Shaping a nanobody against a DUF211 protein

The surface this nanobody covers is built mainly from two helices of a DUF211 domain-containing protein from Thermoprotei. One helix presents a hydrophobic patch of valine and leucines, bordered by glutamates. The other adds an asparagine, an arginine and more acidic side chains, with loop residues completing the rim.

Target sequence: MIKRLVLDVLIPIKGPSIVDIAENLSRVKGVNAVNITVKEVDVETQNIIVVIEGENIDFGETRVLIEELGGVIHSVDQVVAGKKIVEVPREIYEEL

Starting nanobody: QVQLQESGGGLVQAGGSLRLSCVASGRDTDDYSSVWFRQAPGKERKFVAAIIKENTYYAESVKGRFTISRDNAKNTVHLQMNSLKPEDTAVYYCHSIDLETYEKYWGKGTQVTVSS

Predicted complex (target, then binder):
Amino acid sequence: MIKRLVLDVLIPIKGPSIVDIAENLSRVKGVNAVNITVKEVDVETQNIIVVIEGENIDFGETRVLIEELGGVIHSVDQVVAGKKIVEVPREIYEEL
Amino acid sequence: QVQLQESGGGLVQAGGSLRLSCVASGRDTDDYSSVWFRQAPGKERKFVAAIIKENTYYAESVKGRFTISRDNAKNTVHLQMNSLKPEDTAVYYCHSIDLETYEKYWGKGTQVTVSS
């Protein structure tokens, strides 16, 4: 059961709105909340961090939807699965 | 092999309606995304609407005006387009991604022209 996904996603500068992406991702089965933060902007692309939380999140549907909306998943930076969320300890987090 | 064929395009007056169809041959659409894209001349292909599993998704520009639906018995996906505007003029493409293999399929497109 996936409870959190943290995705590093690339979108074109003139590509999809992050508002559009967030609203559509919030409709994926099992998703309770979506946060999109722009991390870096380059000449032709934006790098966004997509945080998705919920219960039993469907990664396949999430991946396909992001791709259909015009994003490219650069990396899956965090996955939290199981009955509850386990956070990264402070000592490890500060070195990330 | 999966093949996608669009139909239902044409010329329509602003404010009018069209219904596009996409027939998939040789495959059950249960494990596929069912997606419409459109491409205006000289522009990039843009997302319009999708069914992924049992959920529907829309671009903001068409939300409330367009409705995507699927008839699995006929392997057909529909796009009902209401309250059409000249900016909806484009070639509309049917698209699908296999949810298990991530193999991608495209139709050849159908022209929609909305006159003022």
């Amino acid at each position: 059961m996936i409870k959190r996904l943290v995705l590093d996603v690339l979108i074109p500068i003139k590509g999809p709105s992050i508002v559009d992406i967030a609203e559509n991702l919030s409709r994926v089965k099992g998703v309770n909340a979506v946060n999109i933060t722009v991390k870096e902007v380059d000449v032709e692309t934006q790098n966004i961090i997509v945080v998705i939380e919920g219960e039993n999140i469907d990664f396949g549907e999430t991946r396909v939807l992001i791709e259909e909306l015009g994003g490219v998943i650069h990396s899956v930076d965090q996955v939290v699965a199981g009955k509850k969320i386990v956070e990264v300890p402070r000592e490890i987090y500060e070195e990330l | 092999q999966v093949q996608l064929q669009e139909s239902g395009g044409g010329l329509v007056q602003a404010g009018g309606s069209l219904r596009l169809s996409c027939v998939a041959s040789g495959r059950d659409t249960d494990d596929y995304s069912s997606v419409w894209f459109r491409q205006a001349p000289g522009k990039e292909r843009k997302f319009v609407a999708a069914i992924i599993k049992e959920n529907t998704y829309y671009a903001e520009s068409v939300k409330g005006r367009f409705t995507i639906s699927r008839d699995n018995a006929k392997n057909t996906v529909h796009l009902q387009m209401n309250s059409l505007k000249p900016e909806d003029t484009a070639v509309y493409y049917c698209h699908s991604i296999d949810l298990e293999t991530y193999e991608k399929y495209w139709g050849k497109g159908t022209q929609v022209t909305v006159s003022s």

Residues are numbered sequentially along each chain, without an antibody numbering scheme. All structures and binding outcomes here are computed by a model, not measured.

At the start, the binder's CDR2 loop lays I52 and Y57 against target L65, while CDR3 gathers I97, L99 and Y102 around target V64. Binder S33 and H95 hydrogen bond to target E68. Each variant is built on, and compared with, the best design so far, called the working design.

The first variant, L99R with Y102S, is a far poorer predicted binder. Both original CDR3 side chains rest on target V64, and the tyrosine also meets target R63. The model cannot place the variant reliably, so its contacts are unknown. Trading hydrophobic cover for a charge and a small polar group may suit the valine badly.

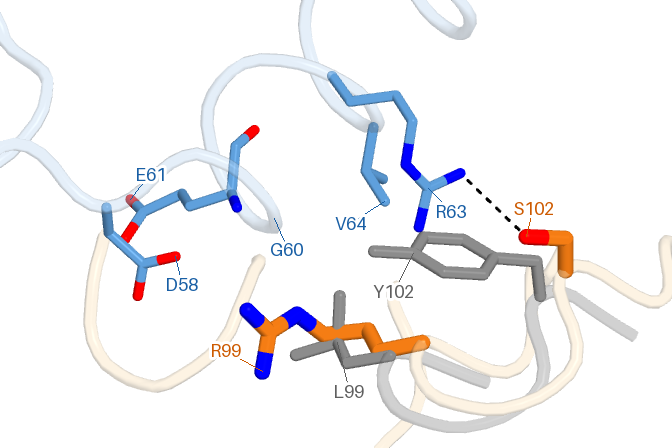
L99R and Y102S near target R63 and V64, with old side chains in gray, new ones in orange and target residues in blue. Here and below, any dashes link polar atoms that lie close in one sampled model; only those that persist from model to model count as bonds in the text.

L99A with K104R, both in CDR3, underperforms badly in silico and yields no dependable complex. Binder K104 only grazes target E67, and arginine preserves its charge. Shortening the leucine that covers target V64 therefore seems the likelier cause, though the pair does not separate the two.

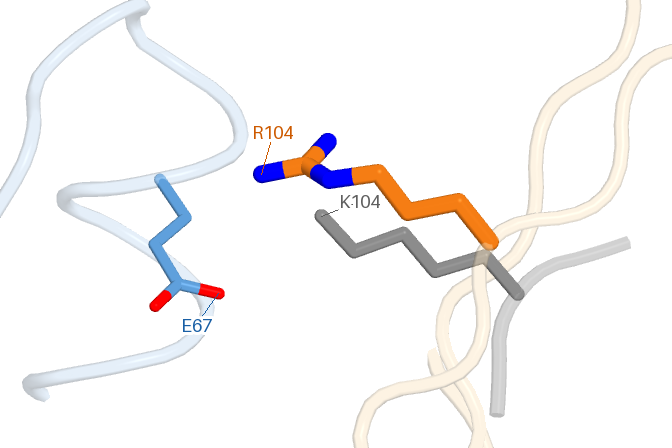
K104R beside target E67.

With Y57H and Y102R, predicted affinity is much lower. Binder Y57 spans both helices, touching target N24, R27, V28 and L65 and hydrogen bonding to E61. Histidine probably lacks that reach, while the new arginine could bring positive charge near target R63. Neither idea can be checked, because the variant's placement is uncertain.

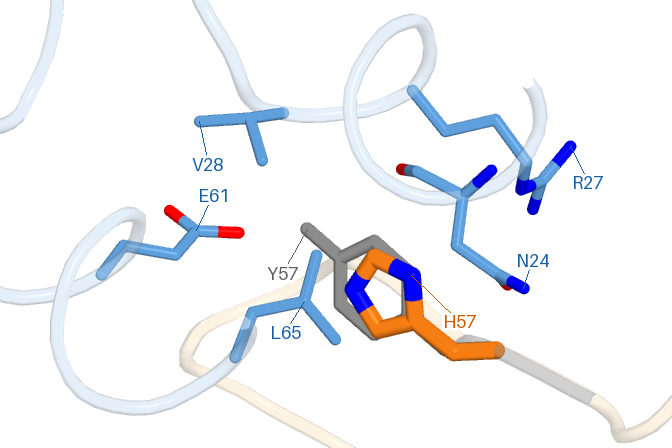
Y57H, overlaid on the earlier design's pose, among target N24, R27, V28, E61 and L65.

Combining N55I and Y57A in CDR2 makes the modelled interaction far weaker. Both original residues hydrogen bond to target E61, and neither replacement side chain can do so. No trustworthy pose emerges, plausibly because those bonds disappear together with the tyrosine's broad packing surface.

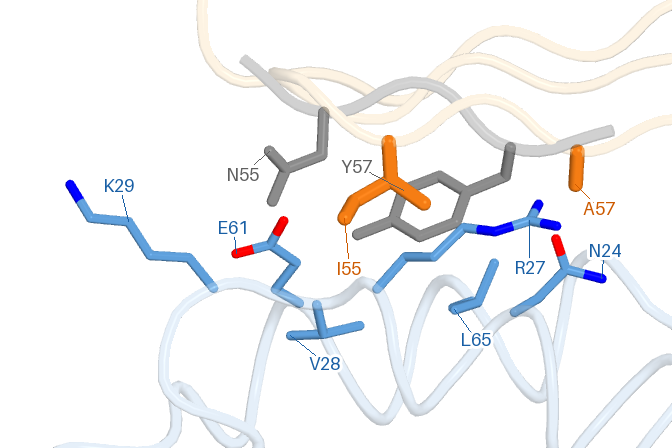
N55I and Y57A, with target residues including R27, E61 and L65.

Y58W with Y102F outperforms the starting design in silico. In CDR2, tryptophan keeps the backbone hydrogen bond to target N24 and adds packing against target R27, whose flat charged group is a natural partner for a broad ring. In CDR3, phenylalanine holds the same contacts with target R63 and V64 without a hydroxyl. Either substitution could be responsible, and both enter the working design.

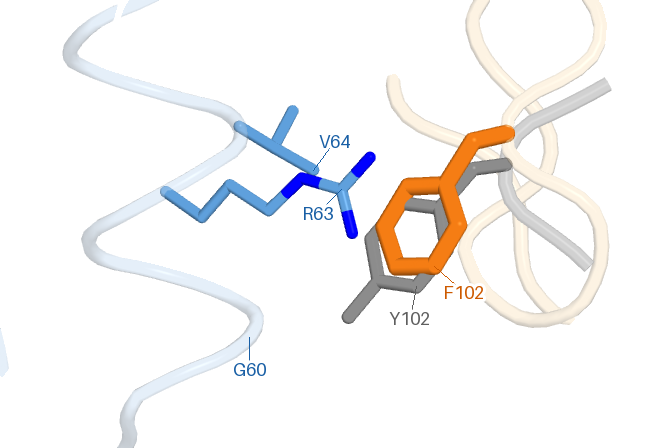
Y102F beside target G60, R63 and V64.

I52R with I97V is inferior by the score. Arginine in CDR2 forms salt bridges with target E61 and E68 but gives up the isoleucine's packing on V64 and L65. The shorter valine in CDR3 also leaves target V64 and hardly reaches E68. Binder K53 loses its salt bridge and H95 its hydrogen bond. The new charge pairs apparently cannot repay these losses.

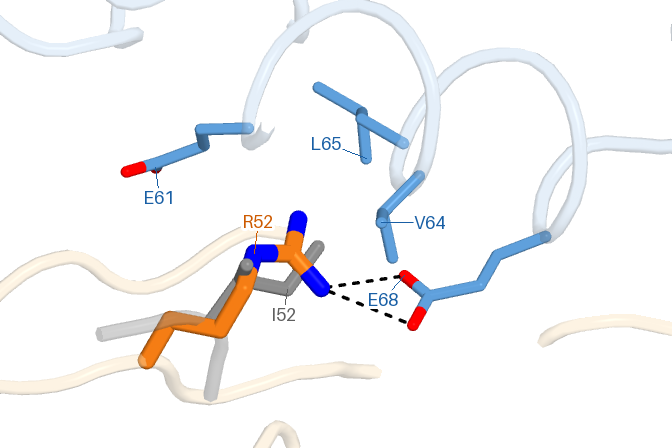
I52R among target E61, V64, L65 and E68.

Predicted affinity falls sharply with I52N and T56Q in CDR2, and the model finds no convincing arrangement. In the working design, T56 only brushes target R27, whereas I52 sits against target E61, V64 and L65. A polar amide over that largely hydrophobic spot is the more plausible problem.

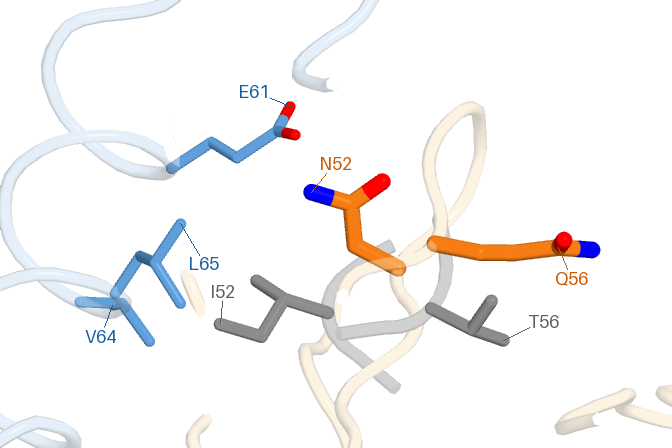
I52N and T56Q, with target E61, V64 and L65.

I97M with L99I gives a better predicted binder, and both CDR3 substitutions are carried forward. The partners stay the same: methionine lies against target V64 and E68, and isoleucine against V64. The contacts do not explain the gain, although differently shaped hydrophobic side chains might fit this surface more closely.

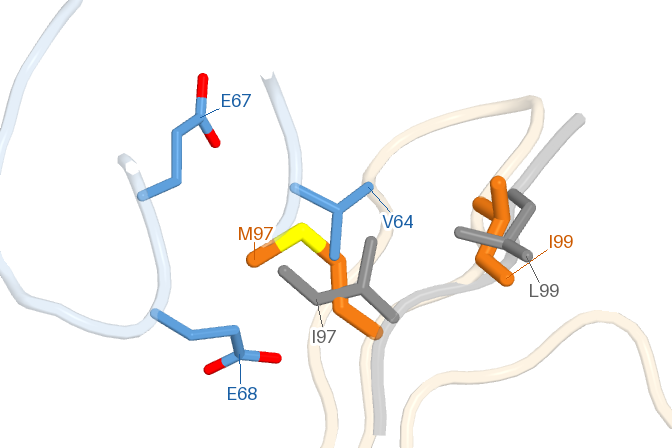
I97M and L99I near target V64, E67 and E68.

S33G with Y57H underperforms the new working design by a wide margin, leaving no reliable structure to inspect. Glycine removes the CDR1 hydroxyl that bonds to target E68, and histidine replaces the tyrosine that bridges the helices. Y57H has now fared badly with different partners, which casts suspicion on it without isolating it.

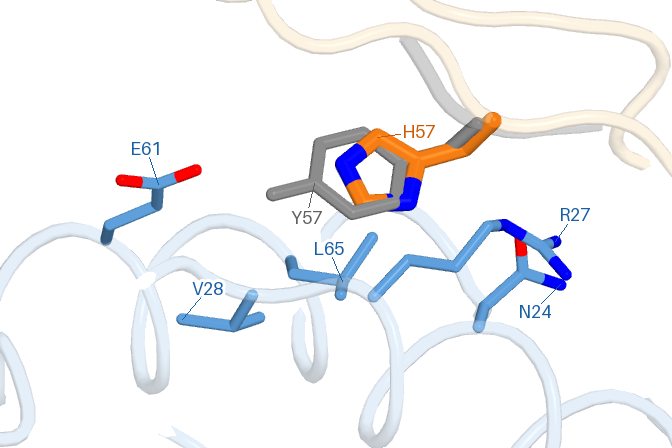
Y57H superimposed on the earlier design's pose, near target N24, R27, E61 and L65.

With K53R and F102G, the modelled interaction gets stronger. Arginine in CDR2 keeps the salt bridge to target D58 and adds packing against E61. Glycine surrenders nearly all the ring's contact with target R63 and V64, but its CDR3 neighbours gain: M97 reaches target E67, and I99 meets target G60 and makes a backbone hydrogen bond with R63. Removing the ring may let the loop settle closer. Both substitutions join the working design, their separate effects unknown.

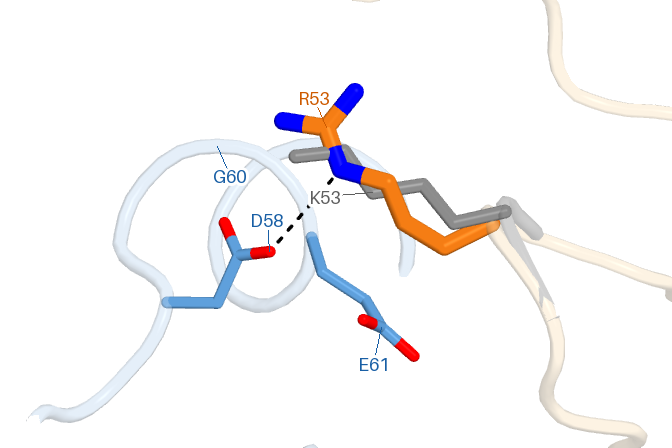
K53R beside target D58, G60 and E61.

H95V with I99R, in CDR3, is far inferior by the score. Valine cannot supply the histidine's hydrogen bond to target E68, and arginine puts a charge where isoleucine fits against target G60 and V64, beside R63. The binding geometry is unresolved, but the result echoes the earlier variant with arginine at binder position 99.

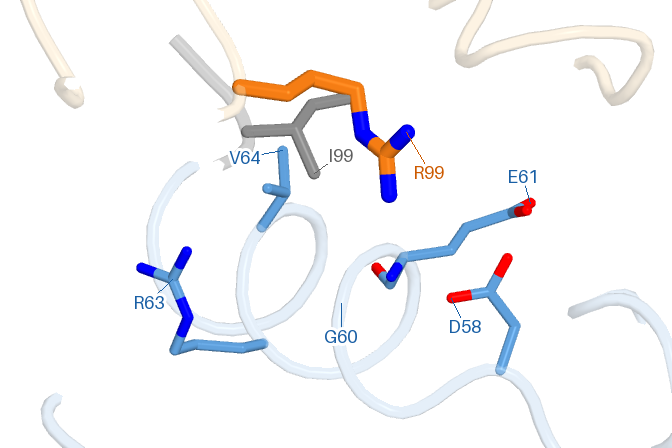
I99R with target residues including G60, R63 and V64.

R53N with Y57A makes a much poorer predicted binder. Asparagine hydrogen bonds to target E61 but loses the salt bridge to D58. Alanine retains only target N24 from the tyrosine's partners. Contacts appear elsewhere, including a salt bridge from binder E54 to target K29, yet they seem to be poor compensation for what CDR2 gives up.

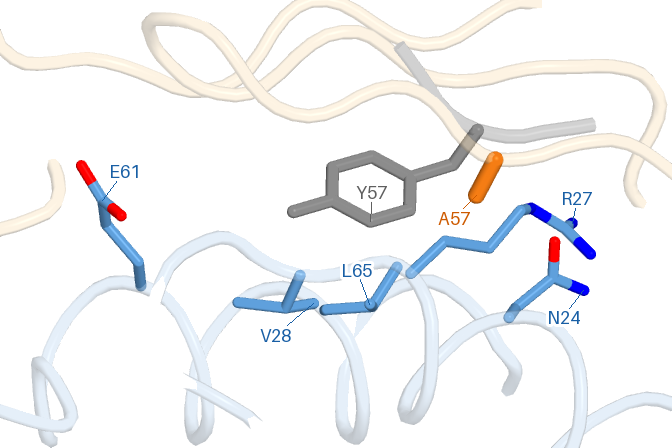
Y57A facing target N24, R27, V28, E61 and L65.

Swapping two CDR2 residues through I52Y and Y57I lowers predicted affinity. The new tyrosine touches target E61 and V64 but misses L65. The new isoleucine reaches target N24, L65 and L69, losing R27, V28 and the hydrogen bond to E61. Binder H95 and M97 also lose contacts. The same chemistry appears to fit less well with its positions reversed.

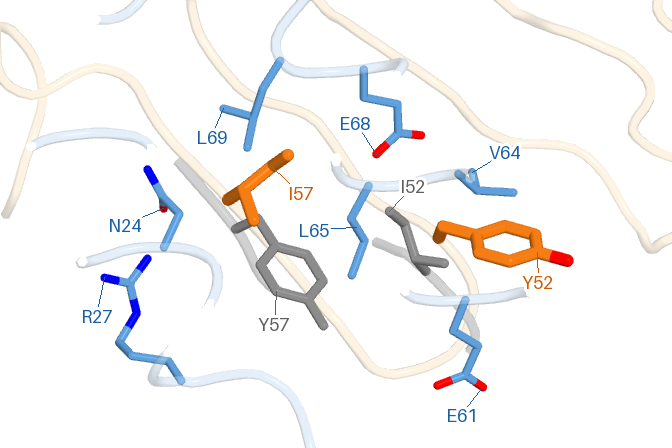
I52Y and Y57I near target N24, E61, V64, L65 and L69.

The modelled interaction weakens greatly with R53E and I99F. Glutamate replaces a salt bridge with a negative charge close to target D58 and E61, where repulsion is likely. Phenylalanine preserves the backbone bond to target R63 and the packing on V64 but loses G60, and binder M97 comes away from target V64. Both charge and bulk may contribute.

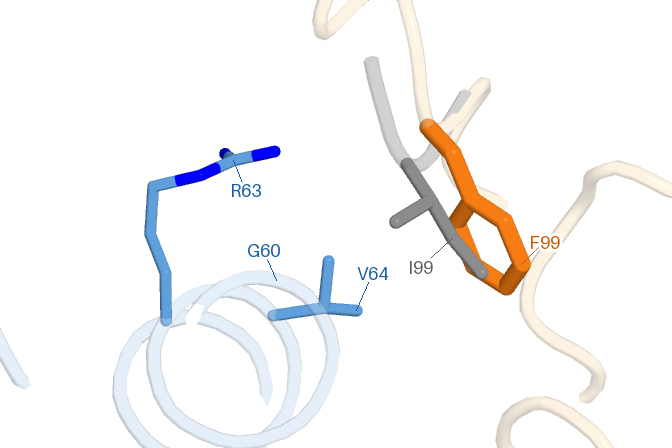
I99F beside target G60, R63 and V64.

Y57L with I99L underperforms heavily in silico. Binder L57 keeps target N24 and L65 but neither reaches R27 and V28 nor bonds to E61. Binder L99, a return to the starting residue, holds target V64 while losing G60 and the backbone bond to R63. Hydrophobic character alone does not seem sufficient for this pair of positions.

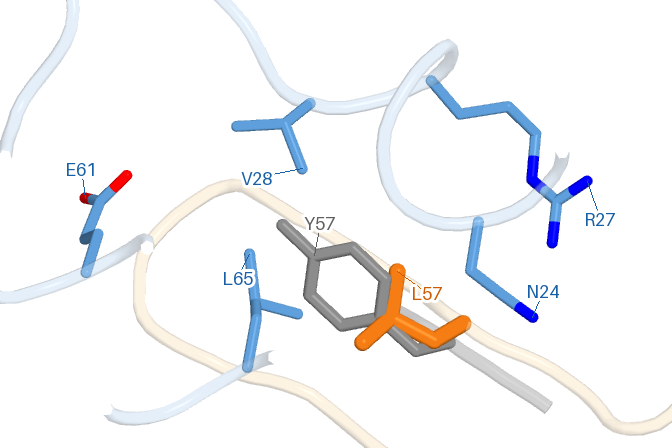
Y57L among target N24, R27, V28, E61 and L65.

For S33G with Y57N, predicted affinity is far lower, and the model settles on no credible complex. The serine's hydrogen bond to target E68 is no longer possible. Asparagine can form hydrogen bonds, but it is probably too short and polar to reach target E61 and cover V28 and L65 as tyrosine does.

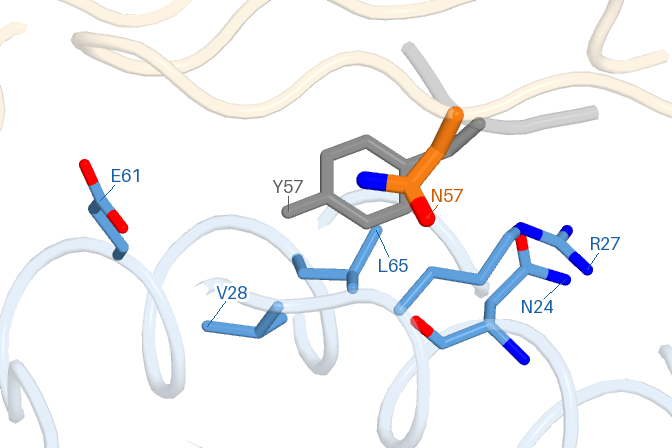
Y57N with target N24, R27, V28, E61 and L65.

T56N with Y57M is a poorer predicted binder. Binder position 56 remains at the fringe of target R27. Methionine lies against target N24, L65 and L69, without the tyrosine's contacts to R27, V28 and E61, and binder I52, M97 and I99 each lose some packing. A flexible chain appears to replace the ring only partly, even with new salt bridges nearby.

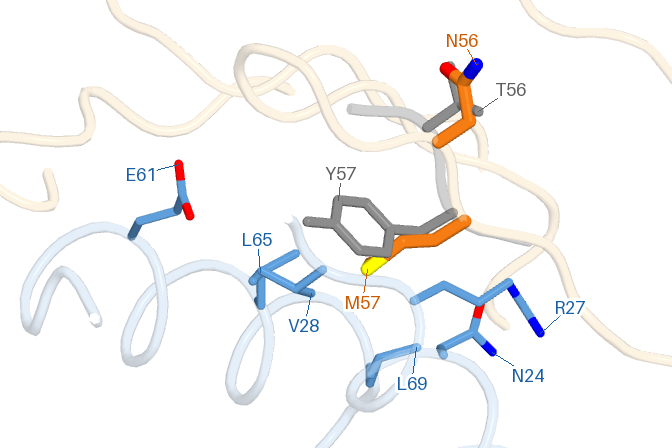
T56N and Y57M near target N24, R27, L65 and L69.

W58Y with M97R is inferior to the working design by the score. Tyrosine keeps the backbone bond to target N24 but loses the packing on R27. Arginine still touches target V64 and forms salt bridges with E67 and E68, where methionine simply packed. The lost tryptophan contact, or the cost of stripping water from charged groups, may outweigh those bridges.

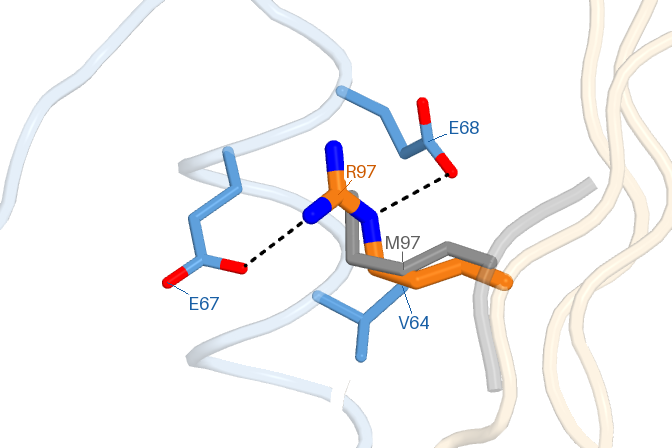
M97R beside target V64, E67 and E68.

The best design overall is the one reached with K53R and F102G. It differs from the start by K53R, Y58W, I97M, L99I and Y102G, and it is a far better predicted binder, with a confidently modelled interface.

Final nanobody: QVQLQESGGGLVQAGGSLRLSCVASGRDTDDYSSVWFRQAPGKERKFVAAIIRENTYWAESVKGRFTISRDNAKNTVHLQMNSLKPEDTAVYYCHSMDIETGEKYWGKGTQVTVSS

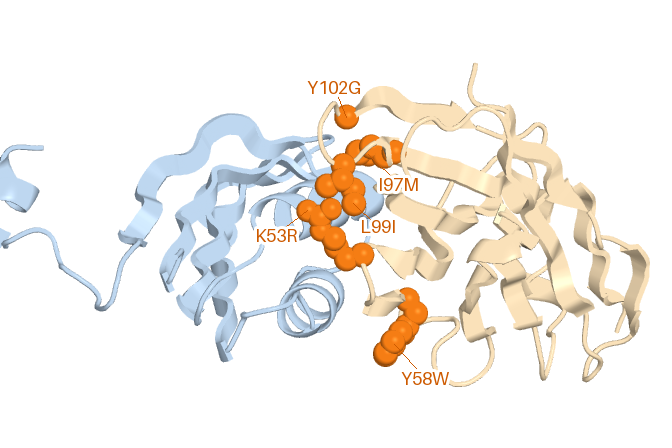
The whole final complex, with the target in pale blue, the binder in pale orange and side chains that differ from the start as orange spheres.

The predictions favor a binder that covers target V64 and L65 with medium-sized hydrophobic side chains: isoleucine at binder positions 52 and 99, and methionine at 97. They also favor tyrosine at 57, which spans the helices and bonds to target E61. Every variant that replaces it underperforms, though always alongside another substitution. At the rim, the preferred combination has arginine at 53 facing target D58, tryptophan at 58 against target R27, and glycine at 102, where a ring appears dispensable. Binder S33 and H95 retain their hydrogen bonds to target E68, while framework residues V35, F37 and F47 cover target E68 and L69.

The predictions argue against shrinking Y57, placing an acid at binder position 53, or making the hydrophobic contacts small or polar. Although the site is rich in glutamate, every variant with arginine at binder position 52, 97 or 99 does worse in silico. Positive charge appears to belong at the acidic edge, with close hydrophobic packing and well-placed hydrogen bonds in the middle.